The binder, a nanobody, covers a largely nonpolar surface on a Bro-N domain-containing protein from Pseudomonadota. Helices, strands and loops all contribute to this patch, which also carries a few charged side chains.

Target sequence: MATDLIPFSFDSLAVRTFADDAGEPWFCAKDVCDVLGYVNDSDAIKKHCRTKGVAKRDSPTSSGVQALSFINEGNLYRLIIKSRKPEAERFESWVCDESG

Starting design: EVQLVESGGGLVQAGGSLRLSCAASGSTFRTYLSRWYRQAPGKQRELVASIFIGGPTYYVDSVKGRFTISRDNAENTLYLQMNSLKPEDTAVYYCWDLIYDGTLRYYWGQGTQVTVSS

The predicted pose of the binder on its target:
């Protein structure tokens, strides 16, 4: 096994996911936004997603069953494309604000 | 489970070129977004370039016009072509992939060192 060296500072983050009746994946919008660096998932959905590709689904959470927003693959792509602009704007601020 | 392995780093003189590779191994999966990051000594890790499924790309201003990100989907391999290298490009370069294989998750590679001498 050539995989014994794993950087301590890096994690993987799983996105809650379900498959619909047609076998197509849907992704938890909050988890996607956390991966991509969106601060507010509701705002990201309103700005960038199509309504037809957003669904609410009752899901177990630490606070009990809650209705979480899920997005389809098309909306995932829309969020991914738009995330590069916030990253570019944040890169300049992040470098200036953090001492390293 | 997916593993990412970078290669192609090394020592190069200023003005030279390197091509980094990041091979993704594992079962059947779909990659939605790939990125290269770098971390220089005493500095924070920074984004260098991104490529999306479907081909759109993004570059940080300091590498734009010099670096090219690309992906060979048949080989599941991400590339970074680095031209006109400068000493300030010296860093450990990491690949990063957002992958669906029944669960959507991101993965980091272990890094490859690039050193640009003047």
């Amino acid at each position: 096994m050539a995989t014994d060296l794993i950087p301590f500072s890096f994690d993987s983050l799983a996105v809650r996911t379900f498959a619909d009746d047609a076998g197509e994946p849907w992704f938890c919008a909050k988890d996607v936004c956390d991966v991509l660096g969106y601060v507010n998932d509701s705002d990201a959905i309103k700005k960038h997603c199509r309504t037809k590709g957003v669904a609410k689904r009752d899901s177990p959470t630490s606070s009990g069953v809650q209705a979480l927003s899920f997005i389809n693959e098309g909306n995932l792509y829309r969020l991914i494309i738009k995330s590069r602009k916030p990253e570019a704007e944040r890169f300049e601020s992040w470098v200036c604000d953090e001492s390293g | 489970e997916v593993q990412l392995v970078e290669s192609g780093g090394g020592l190069v003189q200023a003005g030279g070129s390197l091509r980094l590779s990041c091979a993704a191994s594992g079962s059947t999966f779909r990659t939605y977004l790939s990125r290269w990051y770098r971390q220089a000594p005493g500095k924070q890790r920074e984004l260098v370039a991104s490529i999306f499924i479907g081909g759109p790309t993004y570059y940080v201003d300091s590498v734009k016009g010099r670096f090219t990100i690309s992906r060979d989907n048949a080989e599941n391999t991400l590339y970074l072509q680095m031209n006109s290298l400068k000493p300030e490009d010296t860093a450990v370069y990491y690949c990063w992939d957002l992958i669906y294989d029944g669960t959507l998750r991101y993965y980091w590679g272990q890094g490859t060192q690039v050193t640009v001498s003047s």

All structures and outcomes here are computed, and none has been checked by experiment. Numbering runs sequentially along each chain, without an antibody numbering scheme. Substitutions are always in the binder, and each candidate is compared with the working design, the best one so far.

## Candidate 1: R30S/Y32I

Problem: Is R30S/Y32I likely to compromise the binder's hold on the target?

Solution: Yes, the predicted hold weakens. In CDR1, R30 forms a salt bridge with the target's helical E73, while Y32 hydrogen-bonds to E73 and rests against L76 and I80. The candidate cannot be placed reliably, so its contacts are unknown. Losing both the charge and the phenolic hydroxyl plausibly hurts, but the two effects cannot be separated.

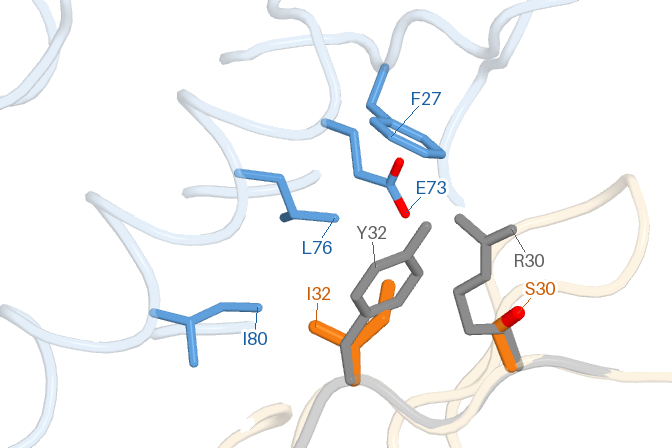
R30S/Y32I overlaid on the earlier pose near target E73, L76 and I80, with old side chains gray, new ones orange and target residues blue. The close-ups each come from a single predicted structure, whose polar contacts are dashed; the text counts only contacts that most of the models share.

## Candidate 2: L104T/R105Q

Problem: Is binding predicted to be tighter, looser or the same with L104T/R105Q?

Solution: Looser. In CDR3, L104 shares a backbone hydrogen bond with target V15 and nestles against V15, F27 and L76, while R105 touches A14. No dependable pose emerges. Threonine seems a poor match for those nonpolar neighbors, though R105Q may also contribute.

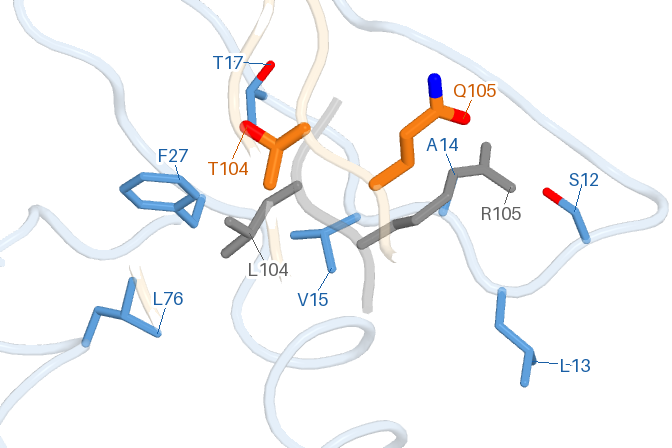
L104T/R105Q beside target A14, V15, F27 and L76.

## Candidate 3: Y100H/Y106P

Problem: Should we worry that Y100H/Y106P might damage binding?

Solution: Yes, binding is predicted to worsen. In CDR3, Y100 lies on the target's strand residues T17, P25 and F27, and Y106 meets L13 and V35. The candidate's placement is uncertain. Histidine offers a smaller, more polar ring and proline constrains the backbone, so either could be responsible.

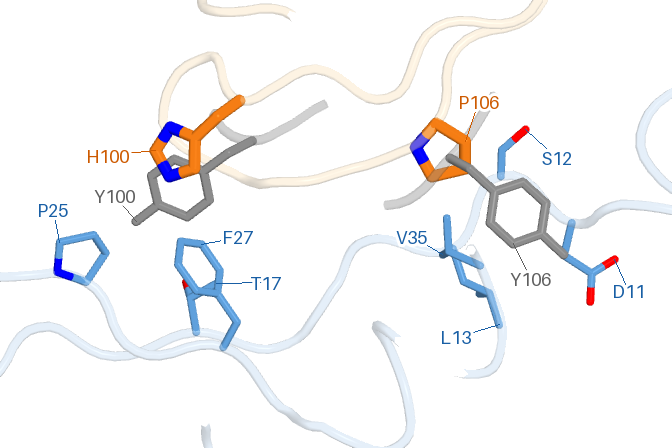
Y100H/Y106P with target L13, T17, P25, F27 and V35.

## Candidate 4: L104Y

Problem: Suppose L104Y is introduced. Is binding predicted to drop?

Solution: Yes, it is predicted to drop. Leucine's contacts with target V15, F27 and L76 give way to an unresolved interface. Tyrosine may be too bulky or too polar for this spot.

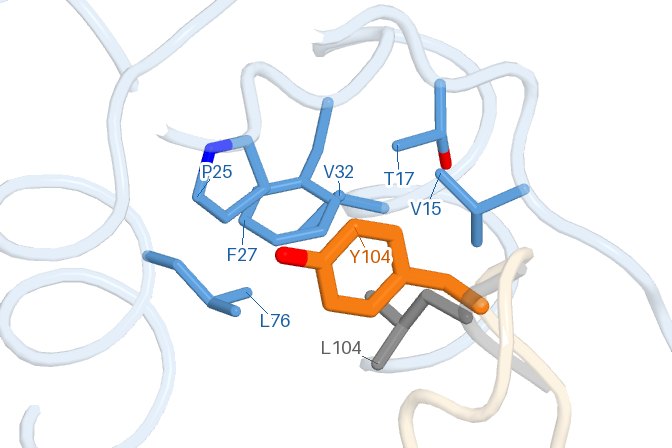
L104Y overlaid on the earlier pose, among target V15, F27 and L76.

## Candidate 5: L104I

Problem: Is the L104I variant predicted to bind worse than the working design?

Solution: Yes, worse, and without a trustworthy pose. Isoleucine matches leucine in size and nonpolar character but branches closer to the backbone. This suggests that shape matters against target V15, F27 and L76.

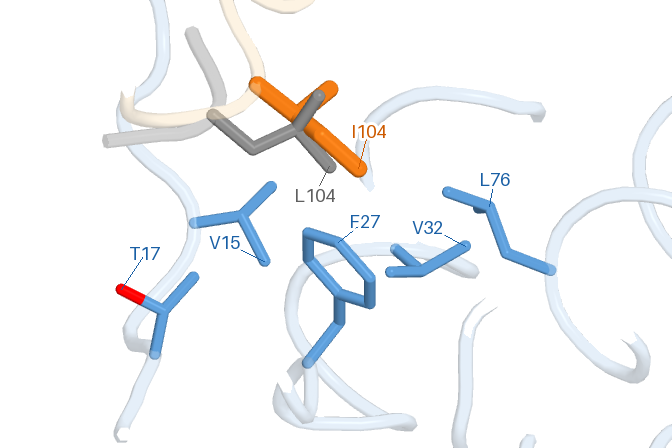
L104I near target V15, F27 and L76.

## Candidate 6: L104F

Problem: Would L104F be expected to compromise the binder's grip?

Solution: Yes, it probably would. The model again finds no convincing placement. Phenylalanine lacks tyrosine's hydroxyl, so polarity alone cannot account for the losses here. The space beside target V15 and F27 appears to suit leucine better than a flat ring.

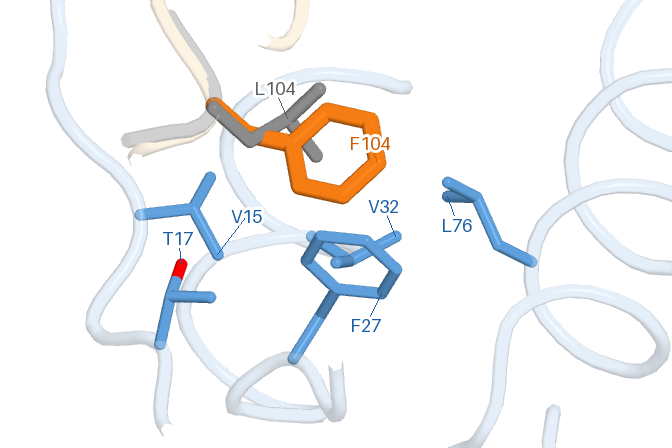
L104F overlaid on the earlier pose, beside target V15, F27 and L76.

## Candidate 7: L104Y/R105Y

Problem: What is the computed verdict on L104Y/R105Y: tighter, looser or the same?

Solution: Looser, with the pose left in doubt. L104Y already loses on its own, and a second tyrosine, replacing the arginine that touches target A14, does not rescue it. The effect of R105Y alone remains unknown.

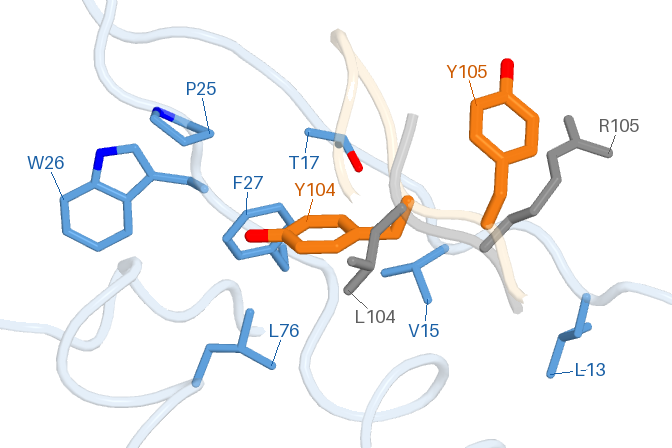
L104Y/R105Y overlaid on the earlier pose, with target L13, V15, F27 and L76.

## Candidate 8: I53P

Problem: Is there reason to fear that I53P harms binding?

Solution: No, it is predicted to enhance binding. In CDR2, I53 touches the target's Y77. The pose shifts, and P53 reaches both Y77 and I80. Proline's compact ring may fit this helix face better, and may also stiffen the loop. I53P enters the working design.

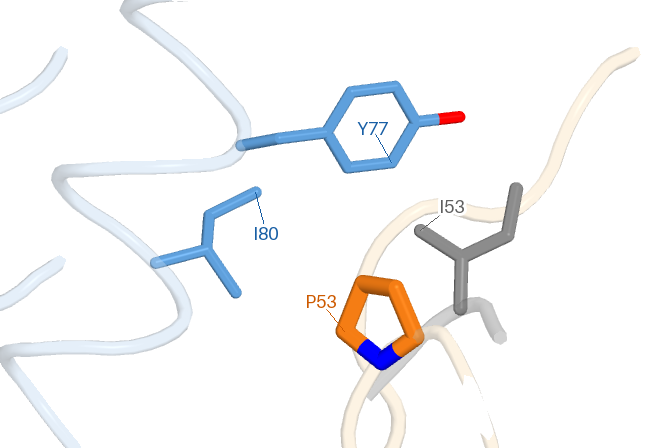
I53P against target Y77 and I80.

## Candidate 9: L104T

Problem: Assume L104T is made on its own. Does predicted binding fall?

Solution: Yes, it falls sharply. Leucine's contacts with target V15, F27 and L76 are replaced by no reliable arrangement. Threonine, like the other replacements, could in principle keep the backbone hydrogen bond to V15, so side-chain fit is the likelier cause.

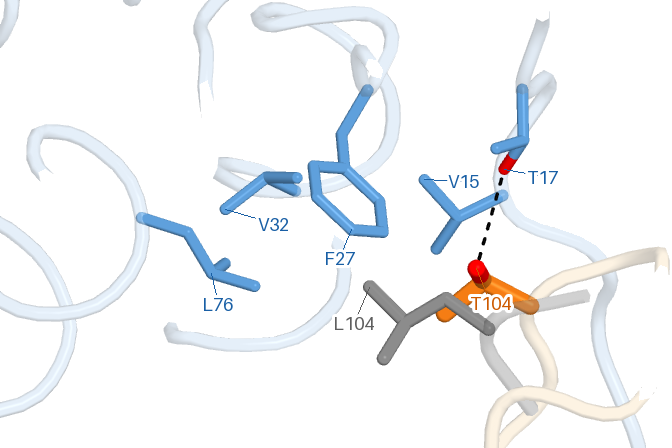
L104T among target V15, F27 and L76.

## Candidate 10: Y100N

Problem: Is Y100N modelled as a poorer binder than the working design?

Solution: Yes, far poorer. In the working design, Y100 covers target P25 and F27, whereas the asparagine variant cannot be positioned with confidence. A small polar amide probably cannot replace a broad ring on this surface, a reading consistent with the earlier loss involving histidine.

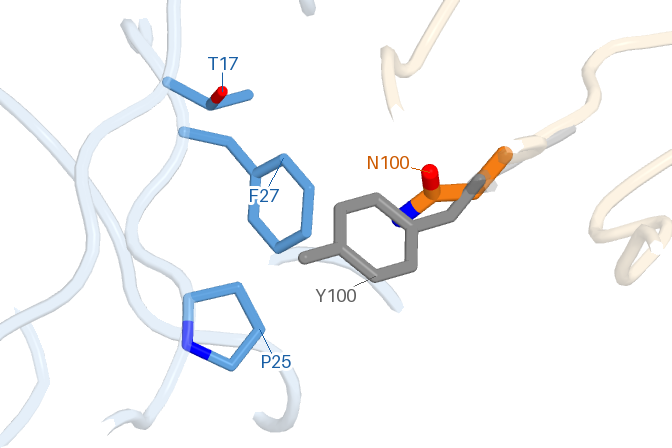
Y100N beside target T17, P25 and F27.

## Candidate 11: L98G

Problem: Is L98G likely to undermine the hold on the target?

Solution: Yes, the predicted hold is much weaker. L98 in CDR3 leans on the target's helical V35, and without it the pose becomes uncertain. Glycine removes the nonpolar side chain and adds backbone flexibility, either of which could unsettle the loop.

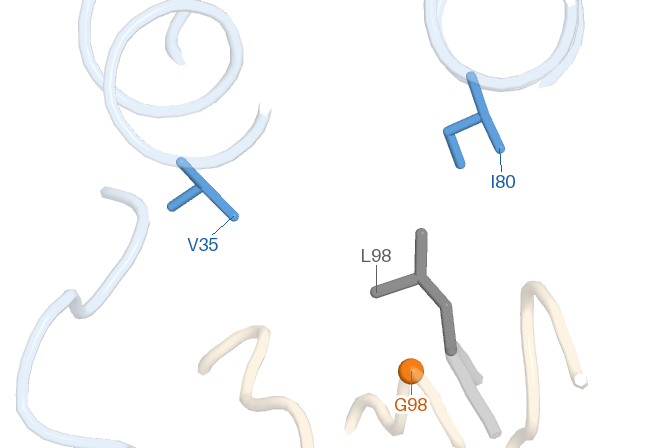
L98G near target V35 and I80.

## Candidate 12: P56Y

Problem: Does P56Y make predicted binding tighter, looser or the same?

Solution: About the same. Neither proline nor tyrosine at this CDR2 position keeps a consistent contact with the target, so the larger ring apparently adds little. The working design retains P56.

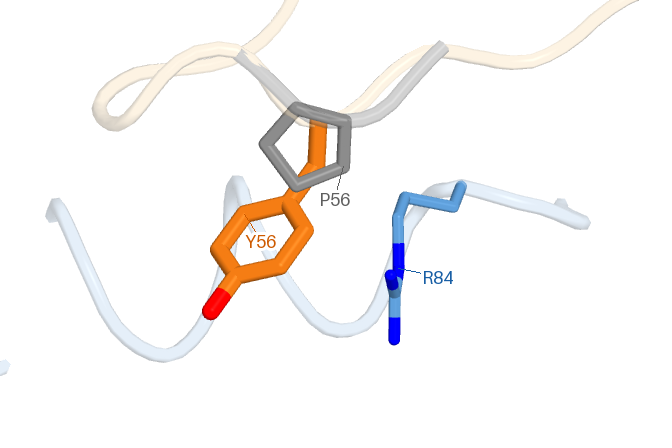
P56Y near target R84.

## Candidate 13: Y106F

Problem: Should we be concerned that Y106F might spoil binding?

Solution: Yes, binding is predicted to worsen. Y106 now makes a backbone hydrogen bond with target S12 and touches S12, L13 and V35. Removing only its hydroxyl leaves no dependable pose, and these contacts do not explain why.

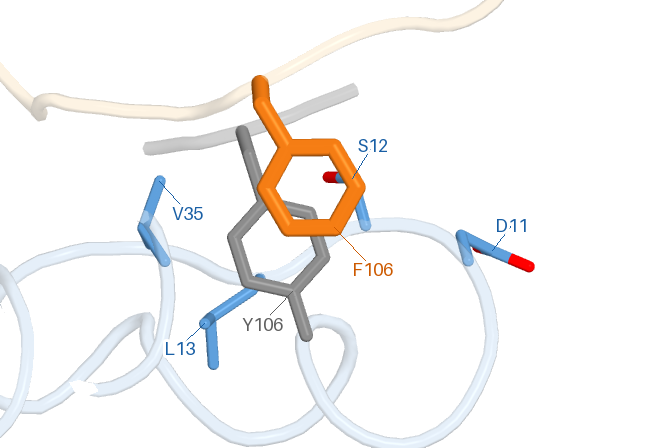
Y106F with target S12, L13 and V35.

## Candidate 14: P53G

Problem: If P53G is introduced, is binding expected to drop?

Solution: Yes, it is expected to drop. P53 sits against target Y77 and I80, but with glycine the pose shifts and the position has no lasting contact. Together with I53P, this suggests that the helix rewards a compact nonpolar side chain, perhaps helped by a rigid backbone.

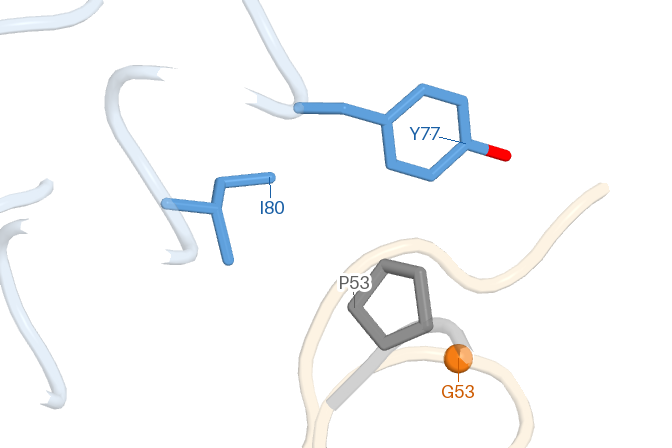
P53G beside target Y77 and I80.

## Candidate 15: Y106A

Problem: Is the Y106A variant predicted to bind worse than the working design?

Solution: No, better. The position gives up its hydrogen bond to target S12 and its packing against S12, L13 and V35. Instead, A106 forms a backbone-to-backbone hydrogen bond with L13, and binder R105 gains contact with S12. A small side chain may let the two backbones approach, although size does not explain why phenylalanine fares worse than tyrosine. Y106A is carried forward.

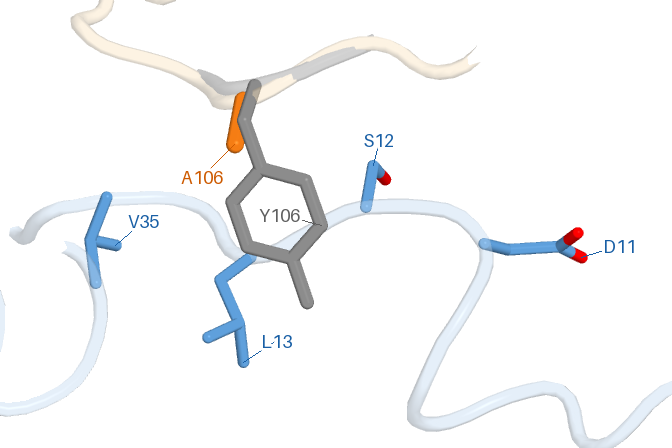
Y106A near target S12, L13 and V35.

## Candidate 16: F52Y/L98F

Problem: Would F52Y/L98F be likely to compromise the binder's hold?

Solution: Unlikely, as the hold is predicted to tighten. In CDR2, F52 touches target I80, S83 and R84, and Y52 keeps I80 and R84. In CDR3, L98 touches V35, while F98 reaches V15 as well. Broader nonpolar coverage at 98 would fit the loss seen with glycine, but neither substitution is tested alone, so neither can take the credit. Both are kept.

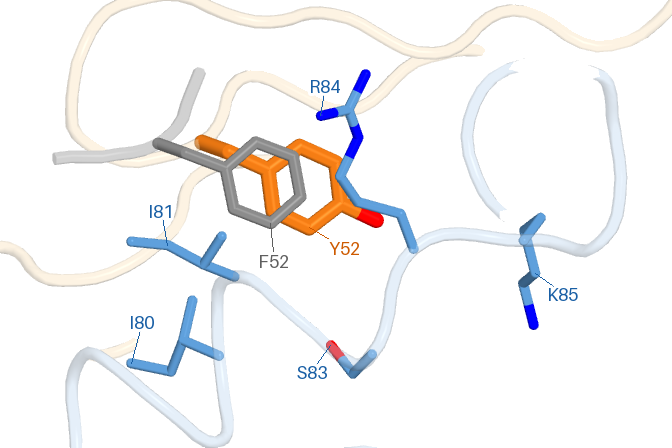
The F52Y substitution beside target I80, S83 and R84.

## The resulting design

The best design overall carries F52Y/I53P/L98F/Y106A. It is predicted to bind far better than the starting design, and its modelled interface is moderately confident.

Final design: EVQLVESGGGLVQAGGSLRLSCAASGSTFRTYLSRWYRQAPGKQRELVASIYPGGPTYYVDSVKGRFTISRDNAENTLYLQMNSLKPEDTAVYYCWDFIYDGTLRAYWGQGTQVTVSS

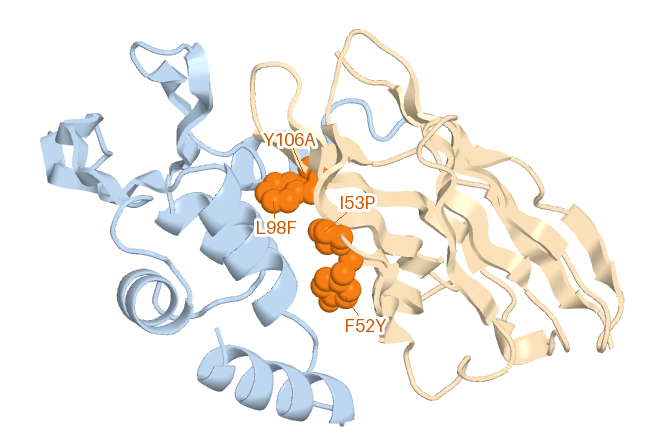
The whole final complex, with the target pale blue, the binder pale orange and side chains that differ from the start as orange spheres.

## What this target wants

The predictions favor close nonpolar coverage from CDR3. Binder position 104 does best with leucine, which fits against target V15, F27 and L76 while hydrogen-bonding to the V15 backbone. Position 100 favors tyrosine over target P25 and F27. Position 98 appears to need a substantial nonpolar side chain at V35, which binder W96 also touches. At 106, alanine is the best residue tried.

Along the target helix bearing Y77 and I80, the predictions favor proline at binder position 53, with an aromatic residue retained at 52 against I80 and R84. Binder R30 and Y32 supply a salt bridge and a hydrogen bond to target E73 and are worth preserving, though they are tested only together. Position 56 tolerates tyrosine, even though P56 touches target R84 in the final model.

The predictions argue against threonine, isoleucine, phenylalanine or tyrosine at 104, asparagine at 100, glycine at 53 or 98, and phenylalanine at 106. Even a conservative substitution can weaken predicted binding on this surface.